The target was Immunity protein 51 from Agromyces, possibly a single domain of it: MAVFDESANDSTSYPPCVLHDARGESGQVFLAFSETAYTTLGALGYPTDGHAMRSFVIAAREHAGLDGEPDNIVYEAEFDQCFLIIDDLAAADTTASVISRAFDDPSTLERIASAATEHSR

The starting binder was a 125-residue nanobody (VHH): DVQLVESGGGLVNPGGSLRLSCAASGRISDTDPVGWFRQAPGKEREFVVAIILEYTFHDAVSLEGRFTISRDNAKNTVYLQINSLRPEDTAVYYCASARFKKGSSVRSAGLYDYWGQGTLVTVSS

Co-folded model of the target and the binder:
């Protein structure tokens, strides 16, 4: 057996989000985004780097009436990707649901991306 | 009960490349961070890059593209590929791992419980 065990992921419940449930190991849930998330936003003219995705997620949460940067979520933004490290399943499900619903509705997606652009400024 | 051993350091010319290895013993979950830090003479230890699952975390934008972390589960080894080496990259490079703790940042040295002894990278000036 390799030293590094693999965890299970869920890429189907909240597309384009990918959830990694590590509560049995680290006590946390990791939320990532498929390549489709980045390319869909890019097709709207929104930047496709991880810092821009962080801004998008903050704006999406705020659009839903939530705190964009609550204490139980850590944003890990990189040049080409963004991950969220989330203390509990309820917060992970809520965040993933908000984002997934935004991606299902083009007008909502566009509004959130526009708000995210203003937020980054 | 996790031991980490770095290797692959050495003397290299500016513009060159090195691949550092971090061989692990003991069990590490792919949800546990493995990170690389470095410490230049007279400086504080600084975060370079980390990996959790298949996702990577780099320090500052200036390091993106030159430092690539990867994992080979068959060899129980994490690698740091360093390209386009510069004299300011001269440092002792440390591999570290942890059981990931609630509310901690992968960029913080305080997250990490297990540290290697380091491998020296020297880029001629």
């Amino acid at each position: 057996m390799a030293v590094f065990d693999e965890s299970a992921n869920d890429s189907t419940s909240y597309p384009p989000c990918v959830l990694h449930d590590a509560r049995g190991e680290s006590g946390q849930v990791f939320l990532a985004f498929s390549e489709t998330a980045y390319t869909t936003l890019g097709a709207l003219g929104y930047p496709t780097d991880g810092h821009a995705m962080r801004s998008f997620v903050i704006a999406a949460r705020e659009h839903a009436g939530l705190d964009g940067e609550p204490d139980n979520i850590v944003y890990e933004a990189e040049f080409d990707q963004c991950f969220l490290i989330i203390d509990d399943l309820a917060a992970a499900d809520t965040t993933a649901s908000v984002i997934s619903r935004a991606f299902d509705d083009p007008s909502t997606l566009e509004r959130i991306a526009s708000a995210a652009t203003e937020h980054s400024r | 009960d996790v031991q980490l051993v770095e290797s692959g350091g050495g003397l290299v010319n500016p513009g060159g490349s090195l691949r550092l290895s971090c061989a692990a013993s003991g069990r590490i979950s792919d949800t546990d961070p493995v990170g690389w830090f470095r410490q230049a003479p007279g400086k504080e230890r600084e975060f370079v890059v980390a990996i959790i699952l298949e996702y990577t975390f780099h320090d500052a934008v200036s390091l993106e593209g030159r430092f690539t972390i990867s994992r080979d589960n068959a060899k129980n080894t994490v690698y740091l590929q360093i390209n386009s080496l510069r004299p300011e990259d001269t440092a002792v490079y440390y591999c570290a791992s942890a059981r990931f703790k609630k509310g901690s940042s992968v960029r913080s040295a305080g997250l990490y419980d297990y540290w290697g002894q380091g491998t020296l990278v020297t880029v001629s000036s």

On the target, the site comprised strand residues His20, Asp21, Phe30, Ala32, Val74, Glu76, Ala77, Phe83 and Ile85, along with loop residues Ala22 to Ser26, Gln28, Glu78, Gln81 and Asp87. Numbering runs sequentially along each chain rather than by an antibody scheme. All structures and binding outcomes here were computed, not measured. Each trial changed the nanobody and was compared with the parent sequence, meaning the best design up to that point.

## Trial 1: Thr56→Tyr

Thr56, in CDR2, had no assignable partners, because the starting nanobody could not be placed reliably on the target. With Thr56→Tyr, predicted binding was essentially untouched. The larger aromatic side chain left the placement just as uncertain, and the parent sequence was retained.

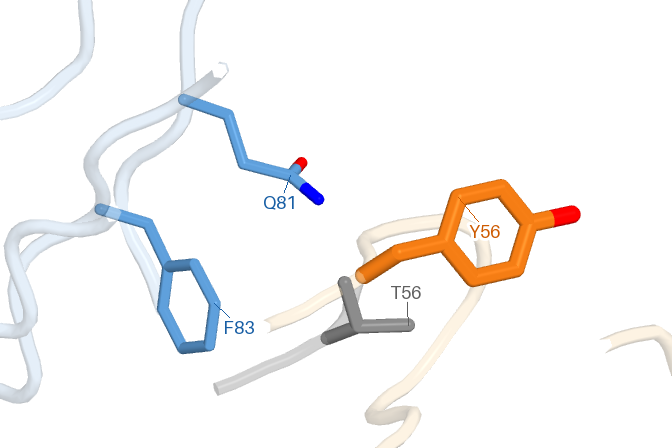
Thr56→Tyr near target Gln81 and Phe83, with the old side chain in gray, the new one in orange and target residues in blue. Each close-up shows one of several predicted models, with close polar atoms joined by dashes; only those that persist from model to model count as bonds in the text.

## Trial 2: Asp30→Asn/Tyr55→Asp/Phe57→Ser

Asp30 in CDR1 and Tyr55 and Phe57 in CDR2 likewise had no dependable contacts. Once all three were replaced, binding was likely to be poorer, so the set was dropped. No clear binding mode emerged. Losing two aromatic rings may have removed useful nonpolar surface, but the substitutions were not tested separately.

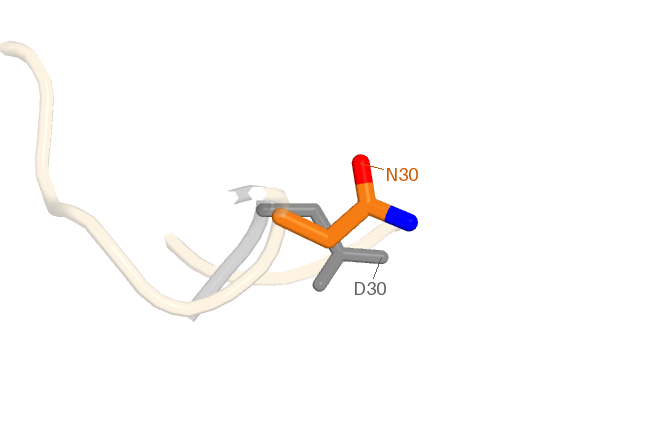
Asp30→Asn, with the old binder overlaid on the new pose and no target residue close enough to draw.

## Trial 3: Leu53→Pro

What CDR2 residue Leu53 touched was also unknown. With Leu53→Pro, the modelled hold on the target loosened, and leucine stayed. The variant had no trustworthy pose either. Proline restricts the backbone and lacks an amide hydrogen, which might have disturbed the loop.

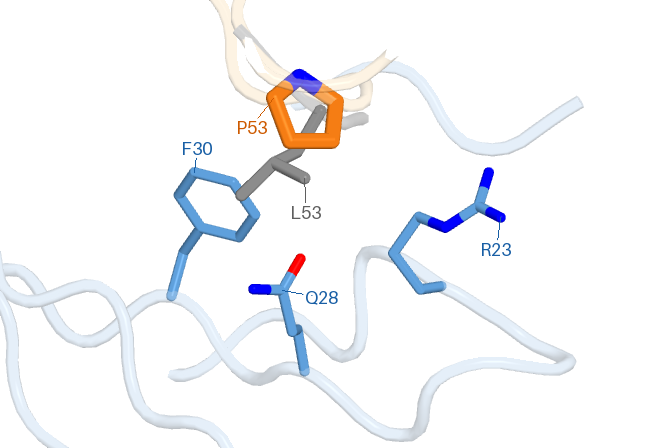
Leu53→Pro near target Arg23, Gln28 and Phe30, with the old binder overlaid on the new pose.

## Trial 4: Ser105→Tyr

Ser105, in CDR3, had no established partner. Changing it to tyrosine would probably have left binding as it was. The added ring did not settle the nanobody on the target, and it was not kept.

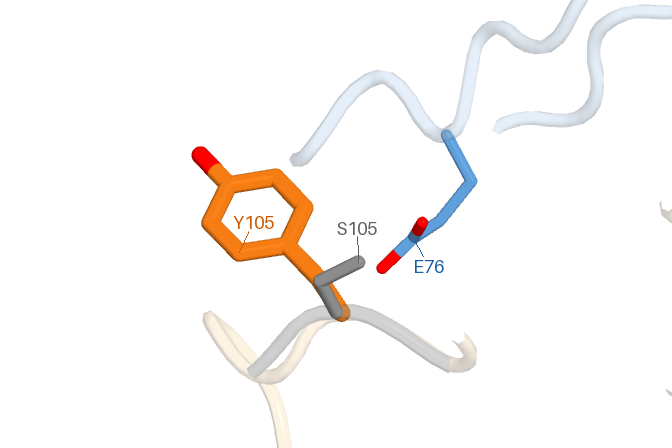
Ser105→Tyr near target Glu76, with the old binder overlaid on the new pose.

## Trial 5: Ile52→Tyr

Ile52 lay in CDR2, its contacts unresolved. With tyrosine there, binding was expected to be poorer, and the parent sequence stood. The position may suit a compact aliphatic side chain, although the pose remained too uncertain to show why.

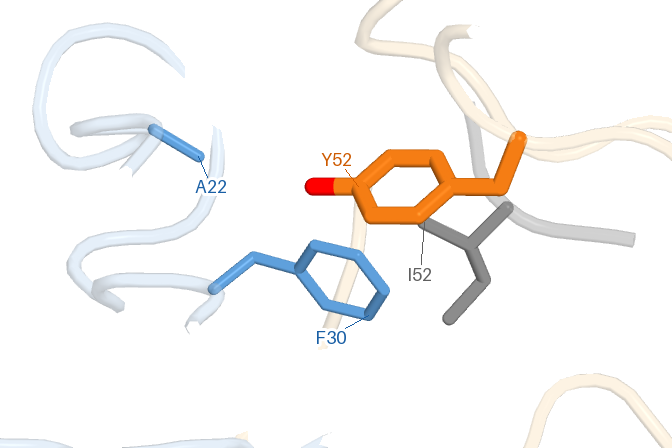
Ile52→Tyr near target Ala22 and Phe30.

## Trial 6: Thr31→Ile/Thr56→Asp/Ser105→Asp

These substitutions replaced a small hydroxyl-bearing residue in each CDR, none with known contacts. Together they loosened the predicted hold and were discarded. The variant still lacked a credible placement. Adding two carboxylates against an acid-rich site could have been unfavorable, but so could changing Thr31.

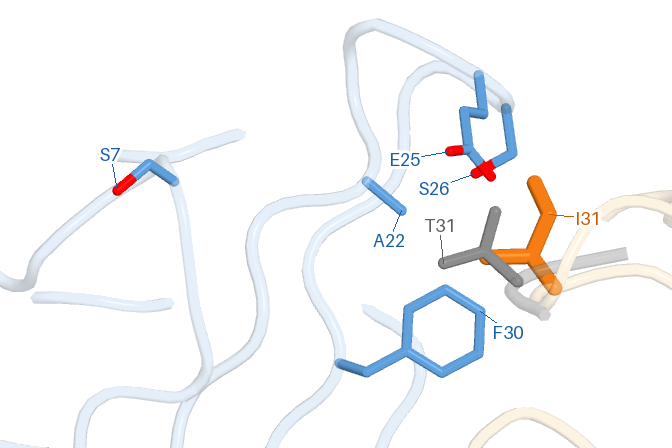
Thr31→Ile near target Ala22, Glu25, Ser26 and Phe30.

## Trial 7: Phe100→Trp

Phe100, in CDR3, could not be tied to any target residue. Had it become tryptophan, binding would probably have been much the same. A bigger ring brought no better-defined interface, so the starting design remained the parent sequence.

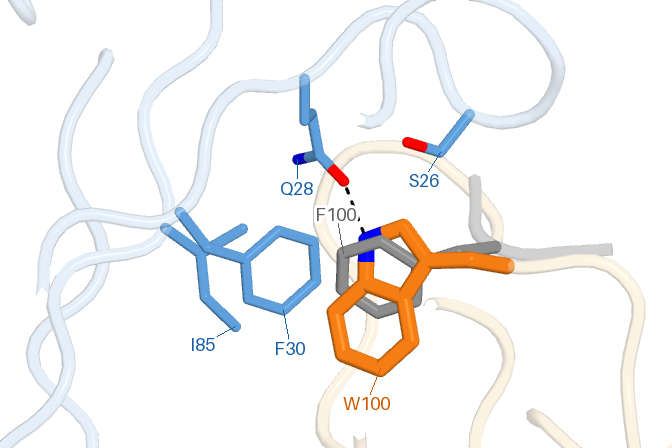
Phe100→Trp near target Ser26, Gln28, Phe30 and Ile85.

## Trial 8: Phe100→Leu/Lys102→Arg/Ser104→Leu

All three positions were in CDR3, and none had reliable contacts beforehand. With these substitutions, binding was likely to be better, and the variant became the parent sequence.

The nanobody now had a credible pose. Leu100 rested against the target's Phe30, Arg102 lay against its Asp87, and Leu104 just grazed its Val74. Leucine may have fitted beside Phe30 more easily than an aromatic ring, and arginine offered a broad, positively charged group to an acidic neighbor. No single substitution could be credited, since they arrived together.

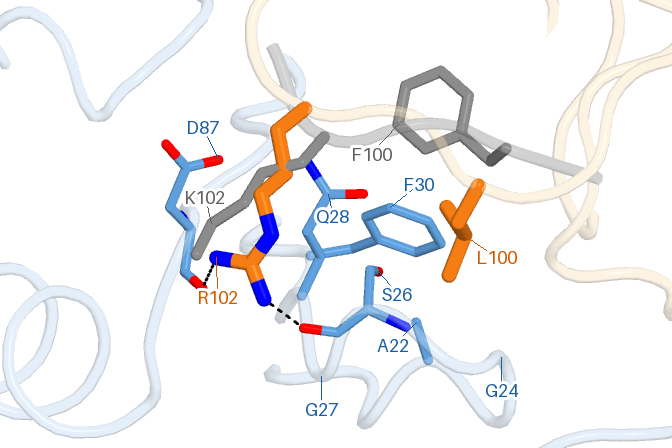
Phe100→Leu and Lys102→Arg near target residues including Gln28, Phe30 and Asp87.

## Trial 9: Thr56→Ser

In the new parent sequence, Thr56 hydrogen-bonded through its backbone to the target's Gln81. With Thr56→Ser, the computed hold was about unchanged. Serine made the same bond, which needs no particular side chain and probably explains the tolerance. Threonine was retained.

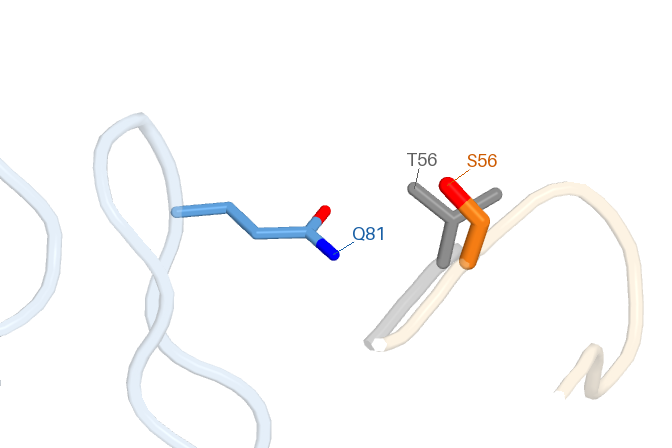
Thr56→Ser beside target Gln81.

## Trial 10: Arg107→Lys

Arg107, in CDR3, formed salt bridges with the target's Glu76 and Glu78 and a hydrogen bond to the backbone of its Ala77. Swapping it for lysine was predicted to improve binding, and Lys107 was carried forward.

Lysine kept only the Glu78 salt bridge, so the contacts did not explain the gain. Possibly its smaller charged group let the loop sit more comfortably.

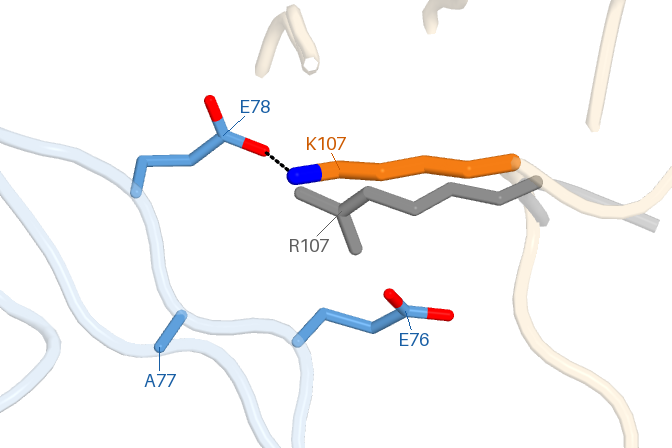
Arg107→Lys beside target Glu76, Ala77 and Glu78.

## Trial 11: Ala109→Arg

Ala109, further along CDR3, made no consistent contact with the target. With arginine in its place, binding was expected to be better, and the substitution joined the parent sequence.

Arg109 found no lasting partner either. Longer-range attraction to the acidic site, or an effect on loop shape, was plausible but not demonstrated.

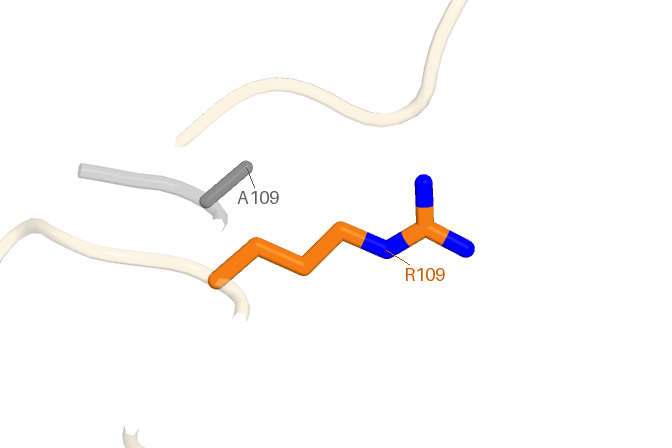
Ala109→Arg, with no target residue near enough to draw.

## Trial 12: Tyr55→Leu/Phe57→Asn/Ser105→Tyr

Tyr55 hydrogen-bonded to the target's His20 and nestled against His20, Phe30, Ala32 and Phe83. Phe57 lay against the target's Phe30, Glu76, Glu78 and Phe83, while Ser105 hydrogen-bonded to Glu76. With all three replaced, the predicted hold loosened sharply, and the variant was rejected.

The nanobody could no longer be placed reliably. The likeliest reading was that the two CDR2 rings covered the target's aromatic patch in a way leucine and asparagine could not. Tyr105 might also have contributed, since its neutral result in trial 4 came from a design without a defined interface.

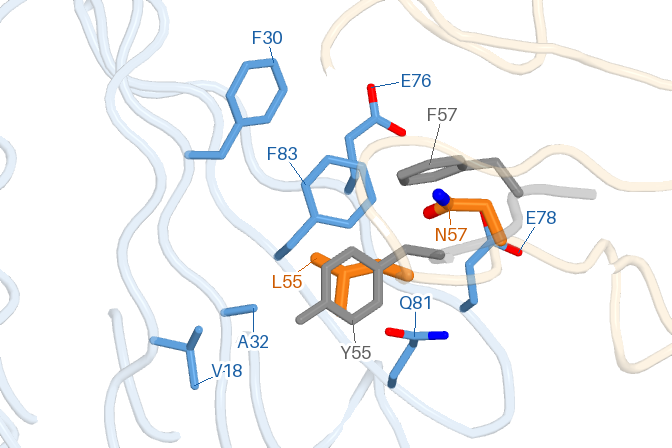
Phe57→Asn and Tyr55→Leu near target residues including Phe30, Ala32, Glu76, Glu78 and Phe83.

## Trial 13: Pro33→Ala

Pro33, in CDR1, had no persistent contact with the target. With alanine there, binding would probably have been unaffected. Ala33 made no regular contact either, and although the binder's Arg99 now leaned on the target's Glu25, that brought no clear advantage. Proline stayed.

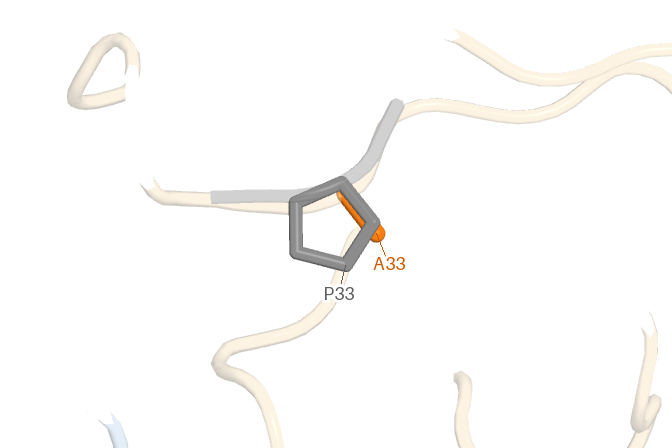
Pro33→Ala, with no target residue within drawing distance.

## Trial 14: Gly110→Glu

Gly110, in CDR3, did not regularly touch the target. With Gly110→Glu, binding was likely to be comparable, and the parent sequence was kept. Glu110 also stayed clear of the target, which may be why its charge was tolerated. This cautioned against explaining trial 11 by net charge alone.

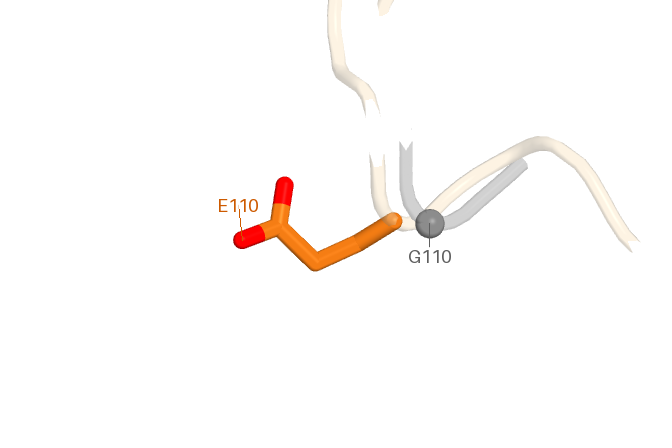
Gly110→Glu, with no target residue close enough to show.

## Trial 15: Lys107→Arg

Lys107 paired with the target's Glu78, and this substitution restored the original arginine, now with Arg109 present. The modelled hold loosened, so lysine remained.

Arg107 regained its salt bridge with Glu76 and its hydrogen bond to the Ala77 backbone while keeping Glu78. Elsewhere, however, the binder's Leu100 lost contact with the target's Gln28. Satisfying arginine may have pulled CDR3 out of its best fit, which would agree with trial 10.

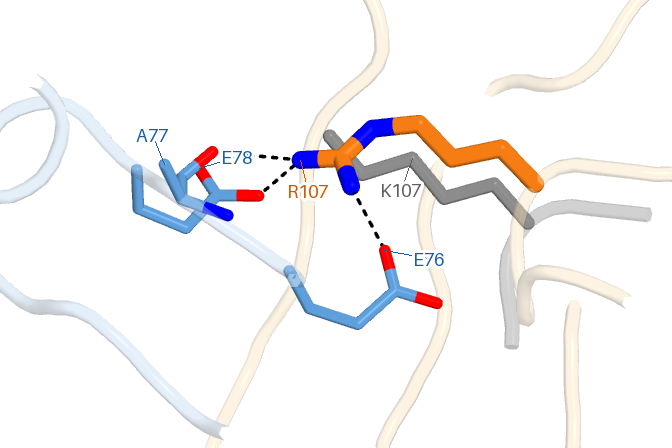
Lys107→Arg beside target Glu76, Ala77 and Glu78.

## Trial 16: Ser29→Lys/Tyr55→Trp/Arg99→Glu

Ser29 in CDR1 only brushed the target's Arg23, and Tyr55 occupied the patch around its His20. Arg99 in CDR3 rested on the target's Gly24 and hydrogen-bonded to its backbone. Making all three substitutions would probably have compromised binding severely, and none was adopted.

A dependable pose was lost again. Tryptophan lacked the tyrosine hydroxyl and may have been too bulky, Glu99 would have brought negative charge near the target's Glu25, and Lys29 positive charge near its Arg23. Any of these could have been responsible.

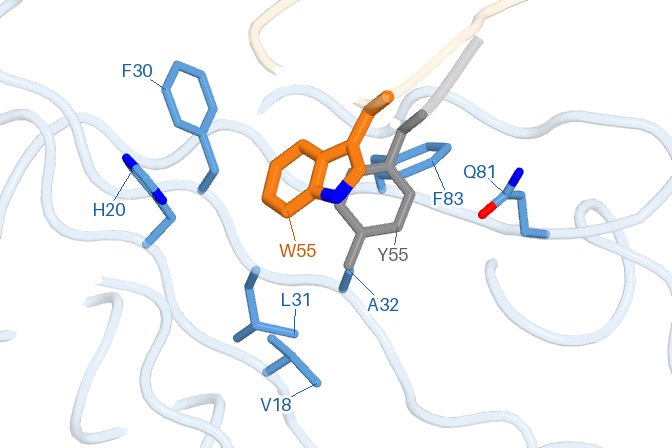
Tyr55→Trp among target residues including His20, Phe30, Ala32 and Phe83.

## Trial 17: Arg102→Pro

Arg102 lay against the target's Asp87 and formed a salt bridge with it. With proline instead, binding was expected to be far poorer, and arginine was kept.

Pro102 still touched Asp87 but could not pair with its charge. The pose shifted, and the binder's Thr31 lost its hydrogen bond to the backbone of the target's Ala22. Both the missing salt bridge and proline's constraint on CDR3 could have contributed.

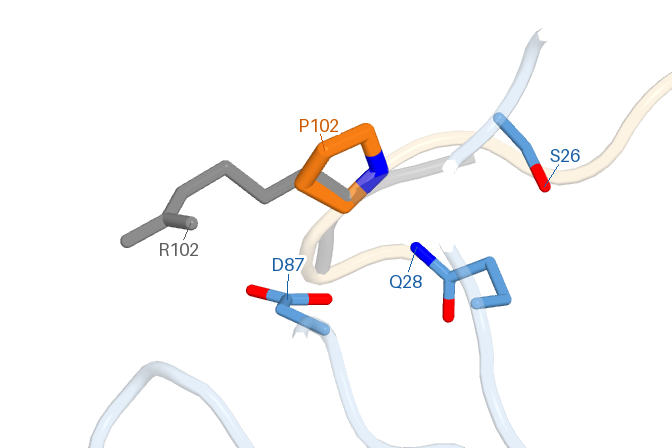
Arg102→Pro near target Ser26, Gln28 and Asp87.

## The resulting design

The best design came from trial 11 and carried Phe100→Leu/Lys102→Arg/Ser104→Leu/Arg107→Lys/Ala109→Arg, all in CDR3. Its interface was modelled with confidence, and its predicted binding was far better than that of the start.

Its sequence was: DVQLVESGGGLVNPGGSLRLSCAASGRISDTDPVGWFRQAPGKEREFVVAIILEYTFHDAVSLEGRFTISRDNAKNTVYLQINSLRPEDTAVYYCASARLKRGLSVKSRGLYDYWGQGTLVTVSS

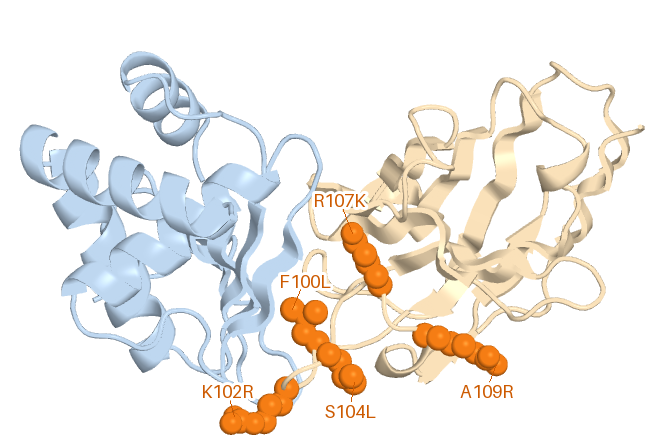
The whole final complex, with the target in pale blue, the binder in pale orange and side chains that differ from the start as orange spheres.

## What the predictions favored

The predictions favored nonpolar cover from CDR2 over the target's His20, Phe30, Ala32 and Phe83. The binder's Tyr55 and Phe57 supplied aromatic rings, with Tyr55 also hydrogen-bonding to His20, while Ile52 met Phe30 and Leu53 met His20. In CDR3, Leu100 ended up against the target's Gln28 and Ile85, its backbone bonded to that of Glu25.

Around this patch, the models favored well-placed positive side chains: Arg102 for the target's Asp87, and lysine rather than arginine at 107 for its Glu78. Arg109 helped without an evident partner. Hydrogen bonds completed the interface, linking the binder's Thr31 to Ala22, His58 to Glu78, Arg99 to Gly24, and Ser105 and Val106 to Glu76. The binder's Asp113 remained close to the like-charged Glu25, a possible weakness that no trial tested.

The predictions argued against proline at 53 or 102 and tyrosine at 52, although 52 and 53 were tested only before a reliable pose existed. Replacing Tyr55 or Phe57, or adding acidic residues facing the site, also looked risky, but that evidence came only from combined substitutions. Position 107 showed that extra contacts for one side chain did not guarantee better predicted binding.